# Mutations in a minibinder against a nematode UMP-CMP kinase

The surface covered by the binder on this nematode UMP-CMP kinase was formed by several helices and their adjoining loops. It was rich in arginine and also held a patch of aliphatic side chains and glycines. The 82-residue minibinder met it through helices 1, 2 and 4 and the loop between helices 1 and 2. All structures and binding outcomes described here were computed, not measured.

Target sequence: MHNVVFVLGPPGSGKGTICAKIQENLGYVHLSAGDLLRAERQREGSEFGALIEQHIRNGSIVPVEITCALLENAMNNSGDAKGFLVDGFPRNEDNLQGWNKQMTGKALIQFVLFLSCPVPICIQRCLNRGQGRTDDNEESLKKRVETYNHQTFPIIEHFEKNGLVREVKSERSVEEIYADVVEVFNQTAKV

Starting binder sequence: QEEQELEDLIKFLRALLNYFQYFEDEAYDEVQSLIEKLLEAAEQGDIEKIKRYLEELFEEIEENDYEDEFAELIERLRRFLQ

Structure prediction before any mutation:
Amino acid sequence: MHNVVFVLGPPGSGKGTICAKIQENLGYVHLSAGDLLRAERQREGSEFGALIEQHIRNGSIVPVEITCALLENAMNNSGDAKGFLVDGFPRNEDNLQGWNKQMTGKALIQFVLFLSCPVPICIQRCLNRGQGRTDDNEESLKKRVETYNHQTFPIIEHFEKNGLVREVKSERSVEEIYADVVEVFNQTAKV
Amino acid sequence: QEEQELEDLIKFLRALLNYFQYFEDEAYDEVQSLIEKLLEAAEQGDIEKIKRYLEELFEEIEENDYEDEFAELIERLRRFLQ
Repeated sequence: MHNVVFVLGPPGSGKGTICAKIQENLGYVHLSAGDLLRAERQREGSEFGALIEQHIRNGSIVPVEITCALLENAMNNSGDAKGFLVDGFPRNEDNLQGWNKQMTGKALIQFVLFLSCPVPICIQRCLNRGQGRTDDNEESLKKRVETYNHQTFPIIEHFEKNGLVREVKSERSVEEIYADVVEVFNQTAKV
Repeated sequence: QEEQELEDLIKFLRALLNYFQYFEDEAYDEVQSLIEKLLEAAEQGDIEKIKRYLEELFEEIEENDYEDEFAELIERLRRFLQ
């Protein structure tokens, strides 16, 4: 049974950067739901890739079952890992329900690493990384943060009720954030 | 008839946004932003904004060499303009 850490946080919280450092140094494998979907679309002969294309082309949401299958396959194919960092998933209730339906007994959720960041700082970080069209992008970023607050943050609150959330404030430098992250993982690995 | 084409575009754009929400790397930030603007314009029935944002989206895809990745999406959206 695979050990899983969900890595969640608003846009601009630095999830990808932190996941890369954990993978490099702590023996975890980083799985990005988006990267898996993109790679599967590009894999020649993929039945999942064809289904993803079909749903996008028909104007339907890609079924969560495909995303969960890609995550499971990646975990099964990874050899000896301490665990897996699942980044960008779950993003909403449908994702969580699909995970629970398909992954119970196959993966154990160890905890949720929540990279918290005040909304204004998240938006500013996203704008500082972007180029051109800054004022148009600010409105889009605000909408993405609103979507996060409505769809993803309730998922974090669900895990918090079960004592599974480990919050690390991400409005600091990467080095400060990572030092706290290492401490979170050291405490969990020794239990 | 035009209402049906707008409804179809709205459904298509919503499915695209659901798909792009899985990607938080900077490579797709502008693509996602343009799709969000397109959806808003489609919900308002603003044909001139739809055309403008489609042209901007096609330019962004070309500038980042995404044409092969999004070939069928581009084809679907171009047919809406006709």

Each mutant was compared with its parent, the best design up to that point. All mutations were in the binder, and residues of the kinase are marked as target residues.

## 1. Y22Q/S33Y

After Y22Q/S33Y, the binder was predicted to bind more loosely. Y22, in helix 1, had rested against target A33, L37 and R91 and hydrogen-bonded to target N95, whereas glutamine only grazed this pocket. In helix 2, Y33 replaced the serine's hydrogen bond to target N137 with packing against target D136, N137 and S140. Loss of the ring at position 22 was a plausible cause, although this mutant did not separate the two changes. The starting design remained the parent.

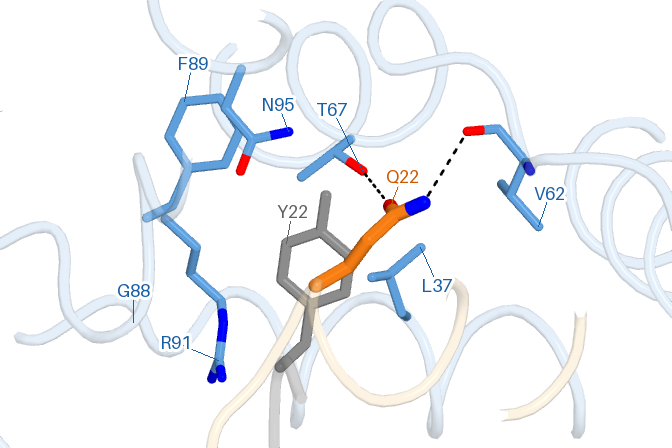
Y22Q, with the old side chain in gray, the new one in orange and target residues, including L37, T67, R91 and N95, in blue. Only one of the repeated predictions is pictured each time, with dashes for its possible hydrogen bonds; the text follows the consensus of the predictions, so the two can differ.

## 2. F23Y/R76L

Within the binder, the F23Y/R76L change decreased predicted affinity for the target. Y23, at the end of helix 1, kept the phenylalanine's contacts with target G34 and R38 and added a hydrogen bond to the backbone of the latter. In helix 4, L76 lay against target R57 but lacked the arginine's hydrogen bond to that residue's backbone. Either this loss or the cost of desolvating the new hydroxyl may have been responsible. Neither mutation was kept.

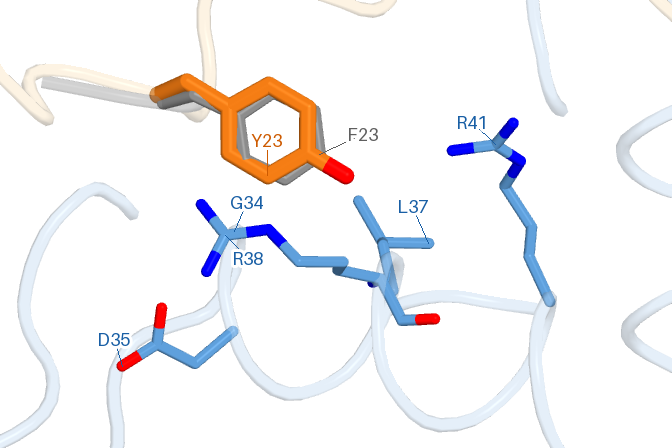
F23Y beside target G34, D35, L37, R38 and R41.

## 3. Q32L/R76E

The computed effect of Q32L/R76E on binding was positive. E76 formed a salt bridge with target R57 in place of the earlier backbone hydrogen bond, so opposite charges now met where two arginines had been neighbours. L32, in helix 2, leaned on target R144 as the glutamine had. Binder D25 also switched its salt bridge from target R38 to target K15. The charge reversal offered a natural explanation, but the leucine may have contributed too. Both mutations were carried forward.

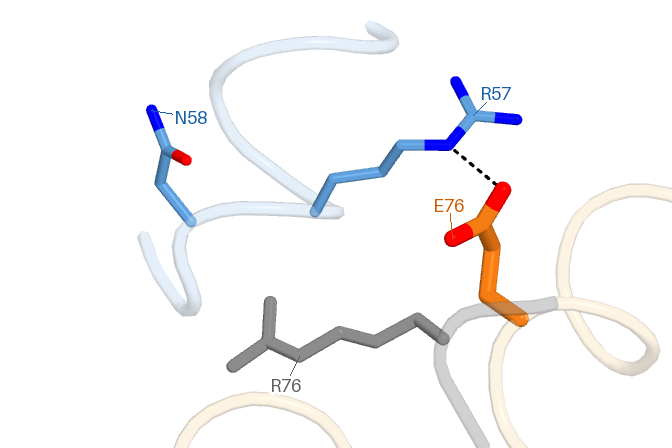
R76E beside target R57 and N58.

## 4. S33Y

When S33Y was introduced into the parent, modelled binding held about steady. The serine had only skimmed target D136, N137 and S140, and the tyrosine settled against them. Binder E60 and N64 gained polar contacts with target R133, while binder K37 lost its salt bridge to target D136, so gains and losses may have cancelled. The result pointed to Y22Q as the likelier liability in mutant 1, although that mutant had a different parent. S33Y was not retained.

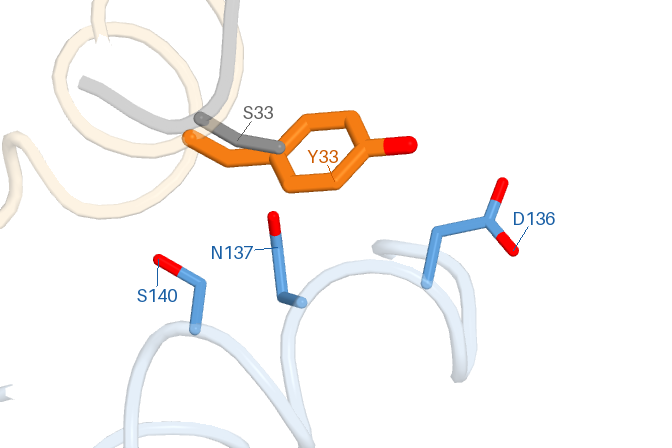
S33Y with target D136, N137 and S140.

## 5. K11E/K37N

Engineered into the parent, the K11E/K37N mutations greatly loosened predicted binding. K37, in helix 2, had formed a salt bridge with target D136, and the shorter, neutral asparagine hydrogen-bonded to target S140 instead. Position 11, in helix 1, made only glancing contact with target G59 with either side chain. Binder E24 also lost contacts with target P11 and R129. The broken ion pair and the disturbed binder loop may both have mattered, but the loss could not be assigned to one mutation. The parent was unchanged.

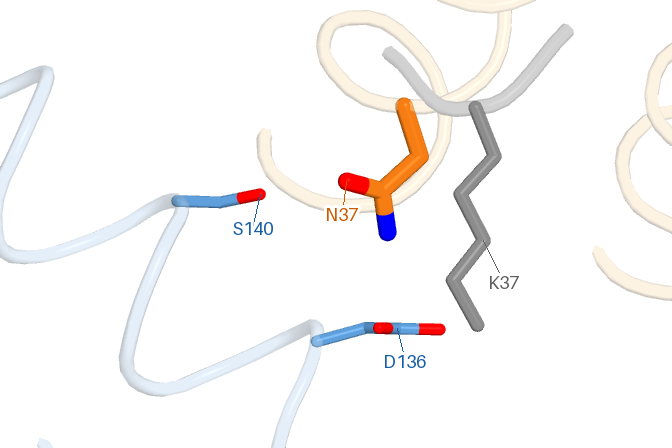
K37N near target D136 and S140.

## 6. L16E/L32V

In the L16E/L32V mutant, computed recognition of the target was poorer. L16, in helix 1, had been at the edge of contact with target I56. Glutamate came closer, bringing a charged group to a nonpolar side chain that probably could not repay the cost of desolvation. The shorter V32 no longer reached target R144, and binder E36 lost its salt bridge to the same arginine. Either mutation could have accounted for the decline, and both were discarded.

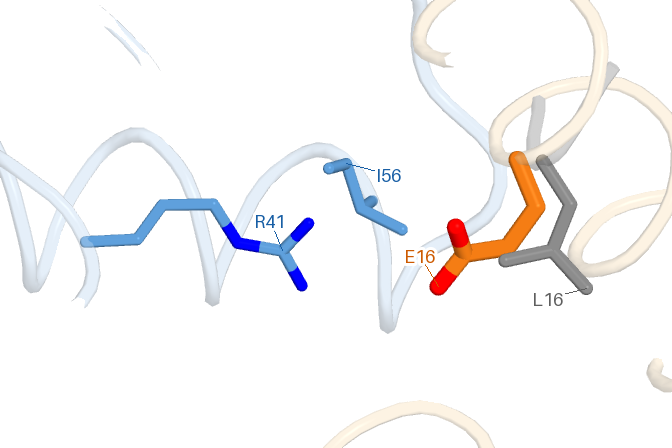
L16E near target R41 and I56.

## 7. D29K

After D29K, the binder was expected to bind far more loosely. D29, at the start of helix 2, had formed salt bridges with target R129 and R144 while touching target L141. Lysine gave these up for a hydrogen bond to the backbone of target C126. As the only mutation, it accounted for the whole decline, most likely because it set a positive charge near arginines that had been paired with a carboxylate. The aspartate was retained.

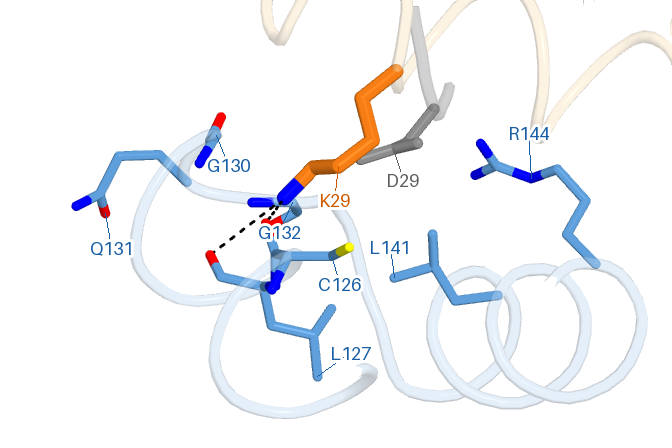
D29K among target residues including C126, L141 and R144.

## 8. A15G

The A15G change increased the binder's predicted affinity for the target. The alanine, in helix 1, had pressed against target I56 and G59, and glycine made little contact with either. Its neighbours gained, however: binder K11 met target N58 and formed a backbone-to-backbone hydrogen bond with target G59, and binder L16 closed on target I56. Glycine usually costs helix stability, but here removing the methyl group seemed to allow a closer fit. A15G became part of the parent.

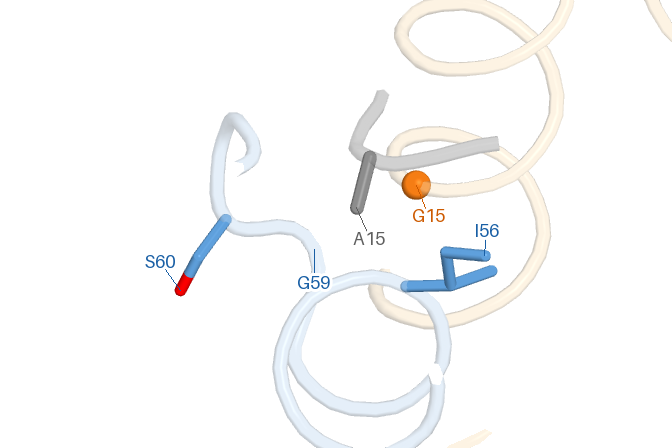
A15G opposite target I56, G59 and S60.

## 9. Q21M/E76V

The modelled effect of Q21M/E76V on binding was negative. Position 21, in helix 1, hydrogen-bonded to target R91 through its own backbone, and methionine preserved that bond. V76 removed an unfavourable approach to target E53 but also lost the salt bridge to target R57. The result fitted the idea that this bridge outweighed the nearby repulsion, although an effect of M21 could not be excluded. The pair was not carried forward.

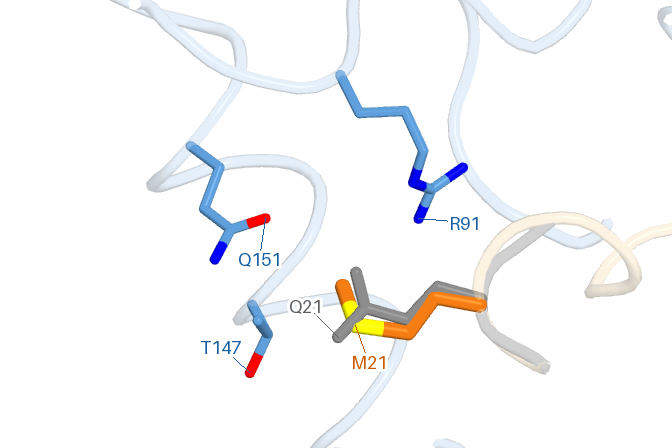
Q21M with target R91, T147 and Q151.

## 10. E24I

When E24I was introduced, predicted binding stayed near that of the parent. E24, in the loop after helix 1, had formed salt bridges with target K15 and R91. Isoleucine lost these, but it kept the contact with target P11 and the backbone hydrogen bond to target R129, and it also reached target Y148. Nonpolar packing apparently made up for the missing charge. With no clear gain, the glutamate stayed.

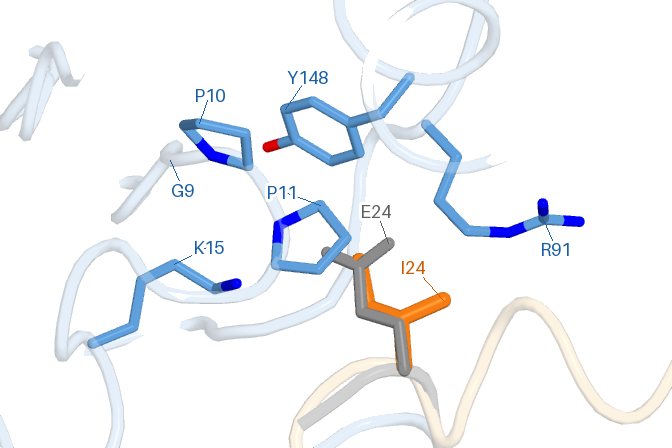
E24I among target residues including P11, K15, R91 and Y148.

## 11. D29A

Placed in the parent, the D29A mutation loosened computed binding. Alanine touched target L141 and made a backbone hydrogen bond to target R144, but the salt bridges to target R129 and R144 were gone. Removing the charge thus did harm, and reversing it in mutant 7 had done much more relative to its own parent. Together, these single mutants suggested that the site favoured a negative charge. The parent kept D29.

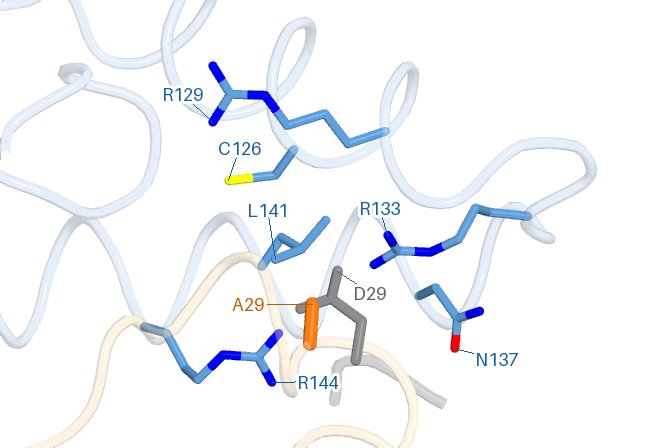
D29A among target residues including R129, N137, L141 and R144.

## 12. Q21K/L73Q

In the Q21K/L73Q mutant, predicted recognition of the target was much poorer. K21 kept the backbone hydrogen bond to target R91 but brought a positive charge into its vicinity. In helix 4, Q73 exchanged the leucine's nonpolar contact with target I56 for hydrogen bonds to target R41 and E53. Helix 1 also lost the links from binder K11 to target G59 and from binder Y19 to target L37. Weaker hydrophobic packing, charge repulsion or both may have been at work. Neither mutation was adopted.

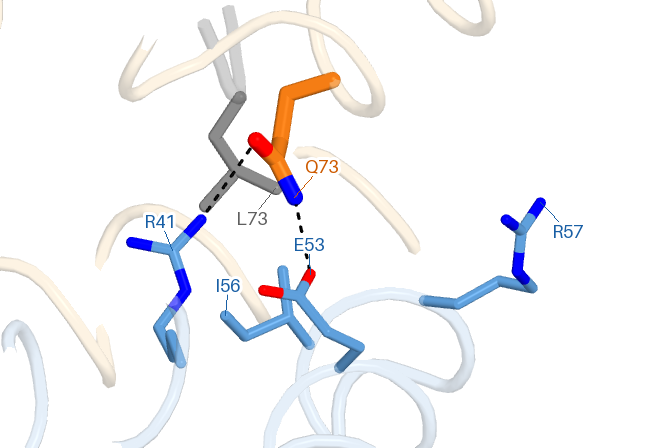
L73Q with target R41, E53, I56 and R57.

## 13. N18F/E69D

After N18F/E69D, the binder was predicted to bind more tightly. In helix 1, N18 had contacted only target I61, whereas the phenyl ring spread across target G59, S60 and I61. In helix 4, the shorter D69 gave up packing against target R41 and Q42, but kept the salt bridge to target R41 and added one to target R38. Binder Y28 also gained a hydrogen bond to target R38. Broader packing and better charge pairing were both plausible contributors, and the two mutations entered the parent together.

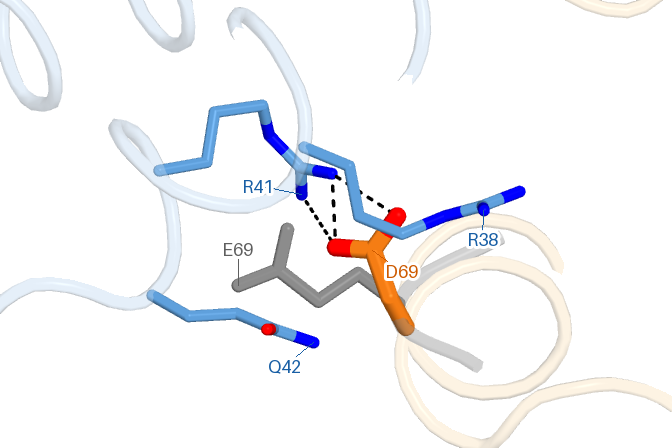
E69D beside target R38, R41 and Q42.

## 14. E24D

Within the binder, the E24D change lowered modelled affinity. In this parent, E24 lay against target P11 and Y148, paired with target R91 and made a backbone hydrogen bond to target R129. Aspartate, shorter by a methylene group, was left with only a salt bridge to target K15. Since isoleucine had been tolerated here, reach and packing appeared to matter more than charge alone. The mutation was dropped.

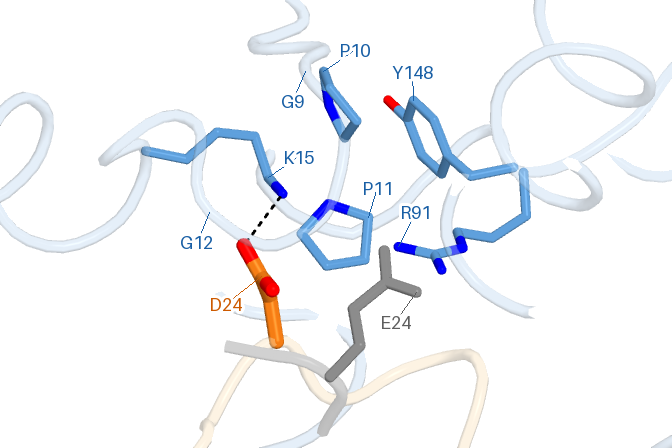
E24D among target residues including P11, G12, K15, R91 and Y148.

## 15. D29A/S33Y

The predicted effect of D29A/S33Y on binding was negative. A29 lost the salt bridges to target R129 and R144 and made only marginal contacts. Y33 covered target D136, N137 and S140, where the serine had met only target N137. In line with the single mutants 4 and 11, the loss probably came from D29A, and the added ring did not make up for it. The parent was retained.

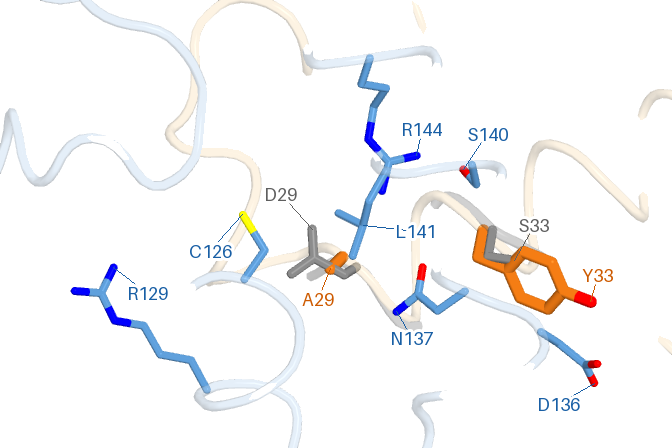
D29A/S33Y with target residues including R129, D136, N137, S140 and R144.

## Final design

The best design overall was mutant 13, which carried A15G/N18F/Q32L/E69D/R76E relative to the start. It was predicted to bind far better than the starting design, and its interface was modelled with confidence.

Final binder sequence: QEEQELEDLIKFLRGLLFYFQYFEDEAYDEVLSLIEKLLEAAEQGDIEKIKRYLEELFEEIEENDYEDDFAELIEELRRFLQ

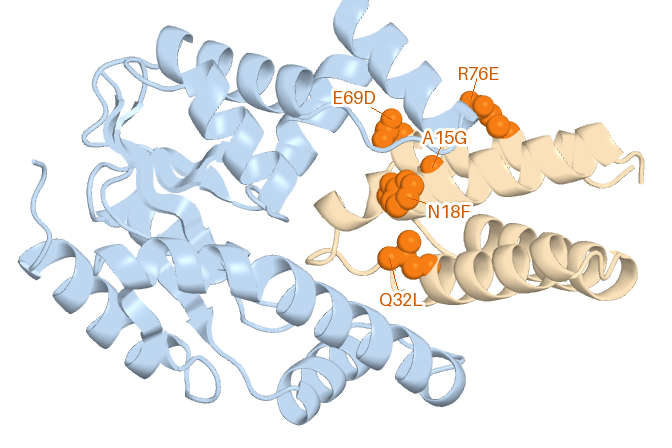
The whole final complex, with the target in pale blue, the binder in pale orange and the side chains that differ from the start as orange spheres.

## What the predictions favoured

Along binder helix 1, the predictions favoured aromatic and aliphatic side chains around a glycine at position 15. F12, L16 and F18 covered the target stretch from I56 to I61, while Y19, Y22 and F23 covered the target helix from A33 to R41. L73 added a nonpolar contact from helix 4.

Around this patch, they favoured acidic residues facing the target's arginines. The clearest case was binder D29, paired with target R129 and R144. Support for binder D69 at target R38 and R41, and for binder E76 at target R57, came only from double mutants, as did that for binder L32 at target R144 and binder K37 at the acidic target D136. Binder position 24 suited glutamate or isoleucine, both able to pack against target P11 and Y148.

The changes most clearly disfavoured were removing or reversing the charge of binder D29 and shortening binder E24 to aspartate. With less certainty, the predictions also argued against glutamine or glutamate in place of binder L16, Y22 or L73, and against an aliphatic residue at position 76. New hydrogen bonds did not rescue predicted binding in mutants that lost the ion pairs at binder positions 29 or 37, or the nonpolar contact at position 73.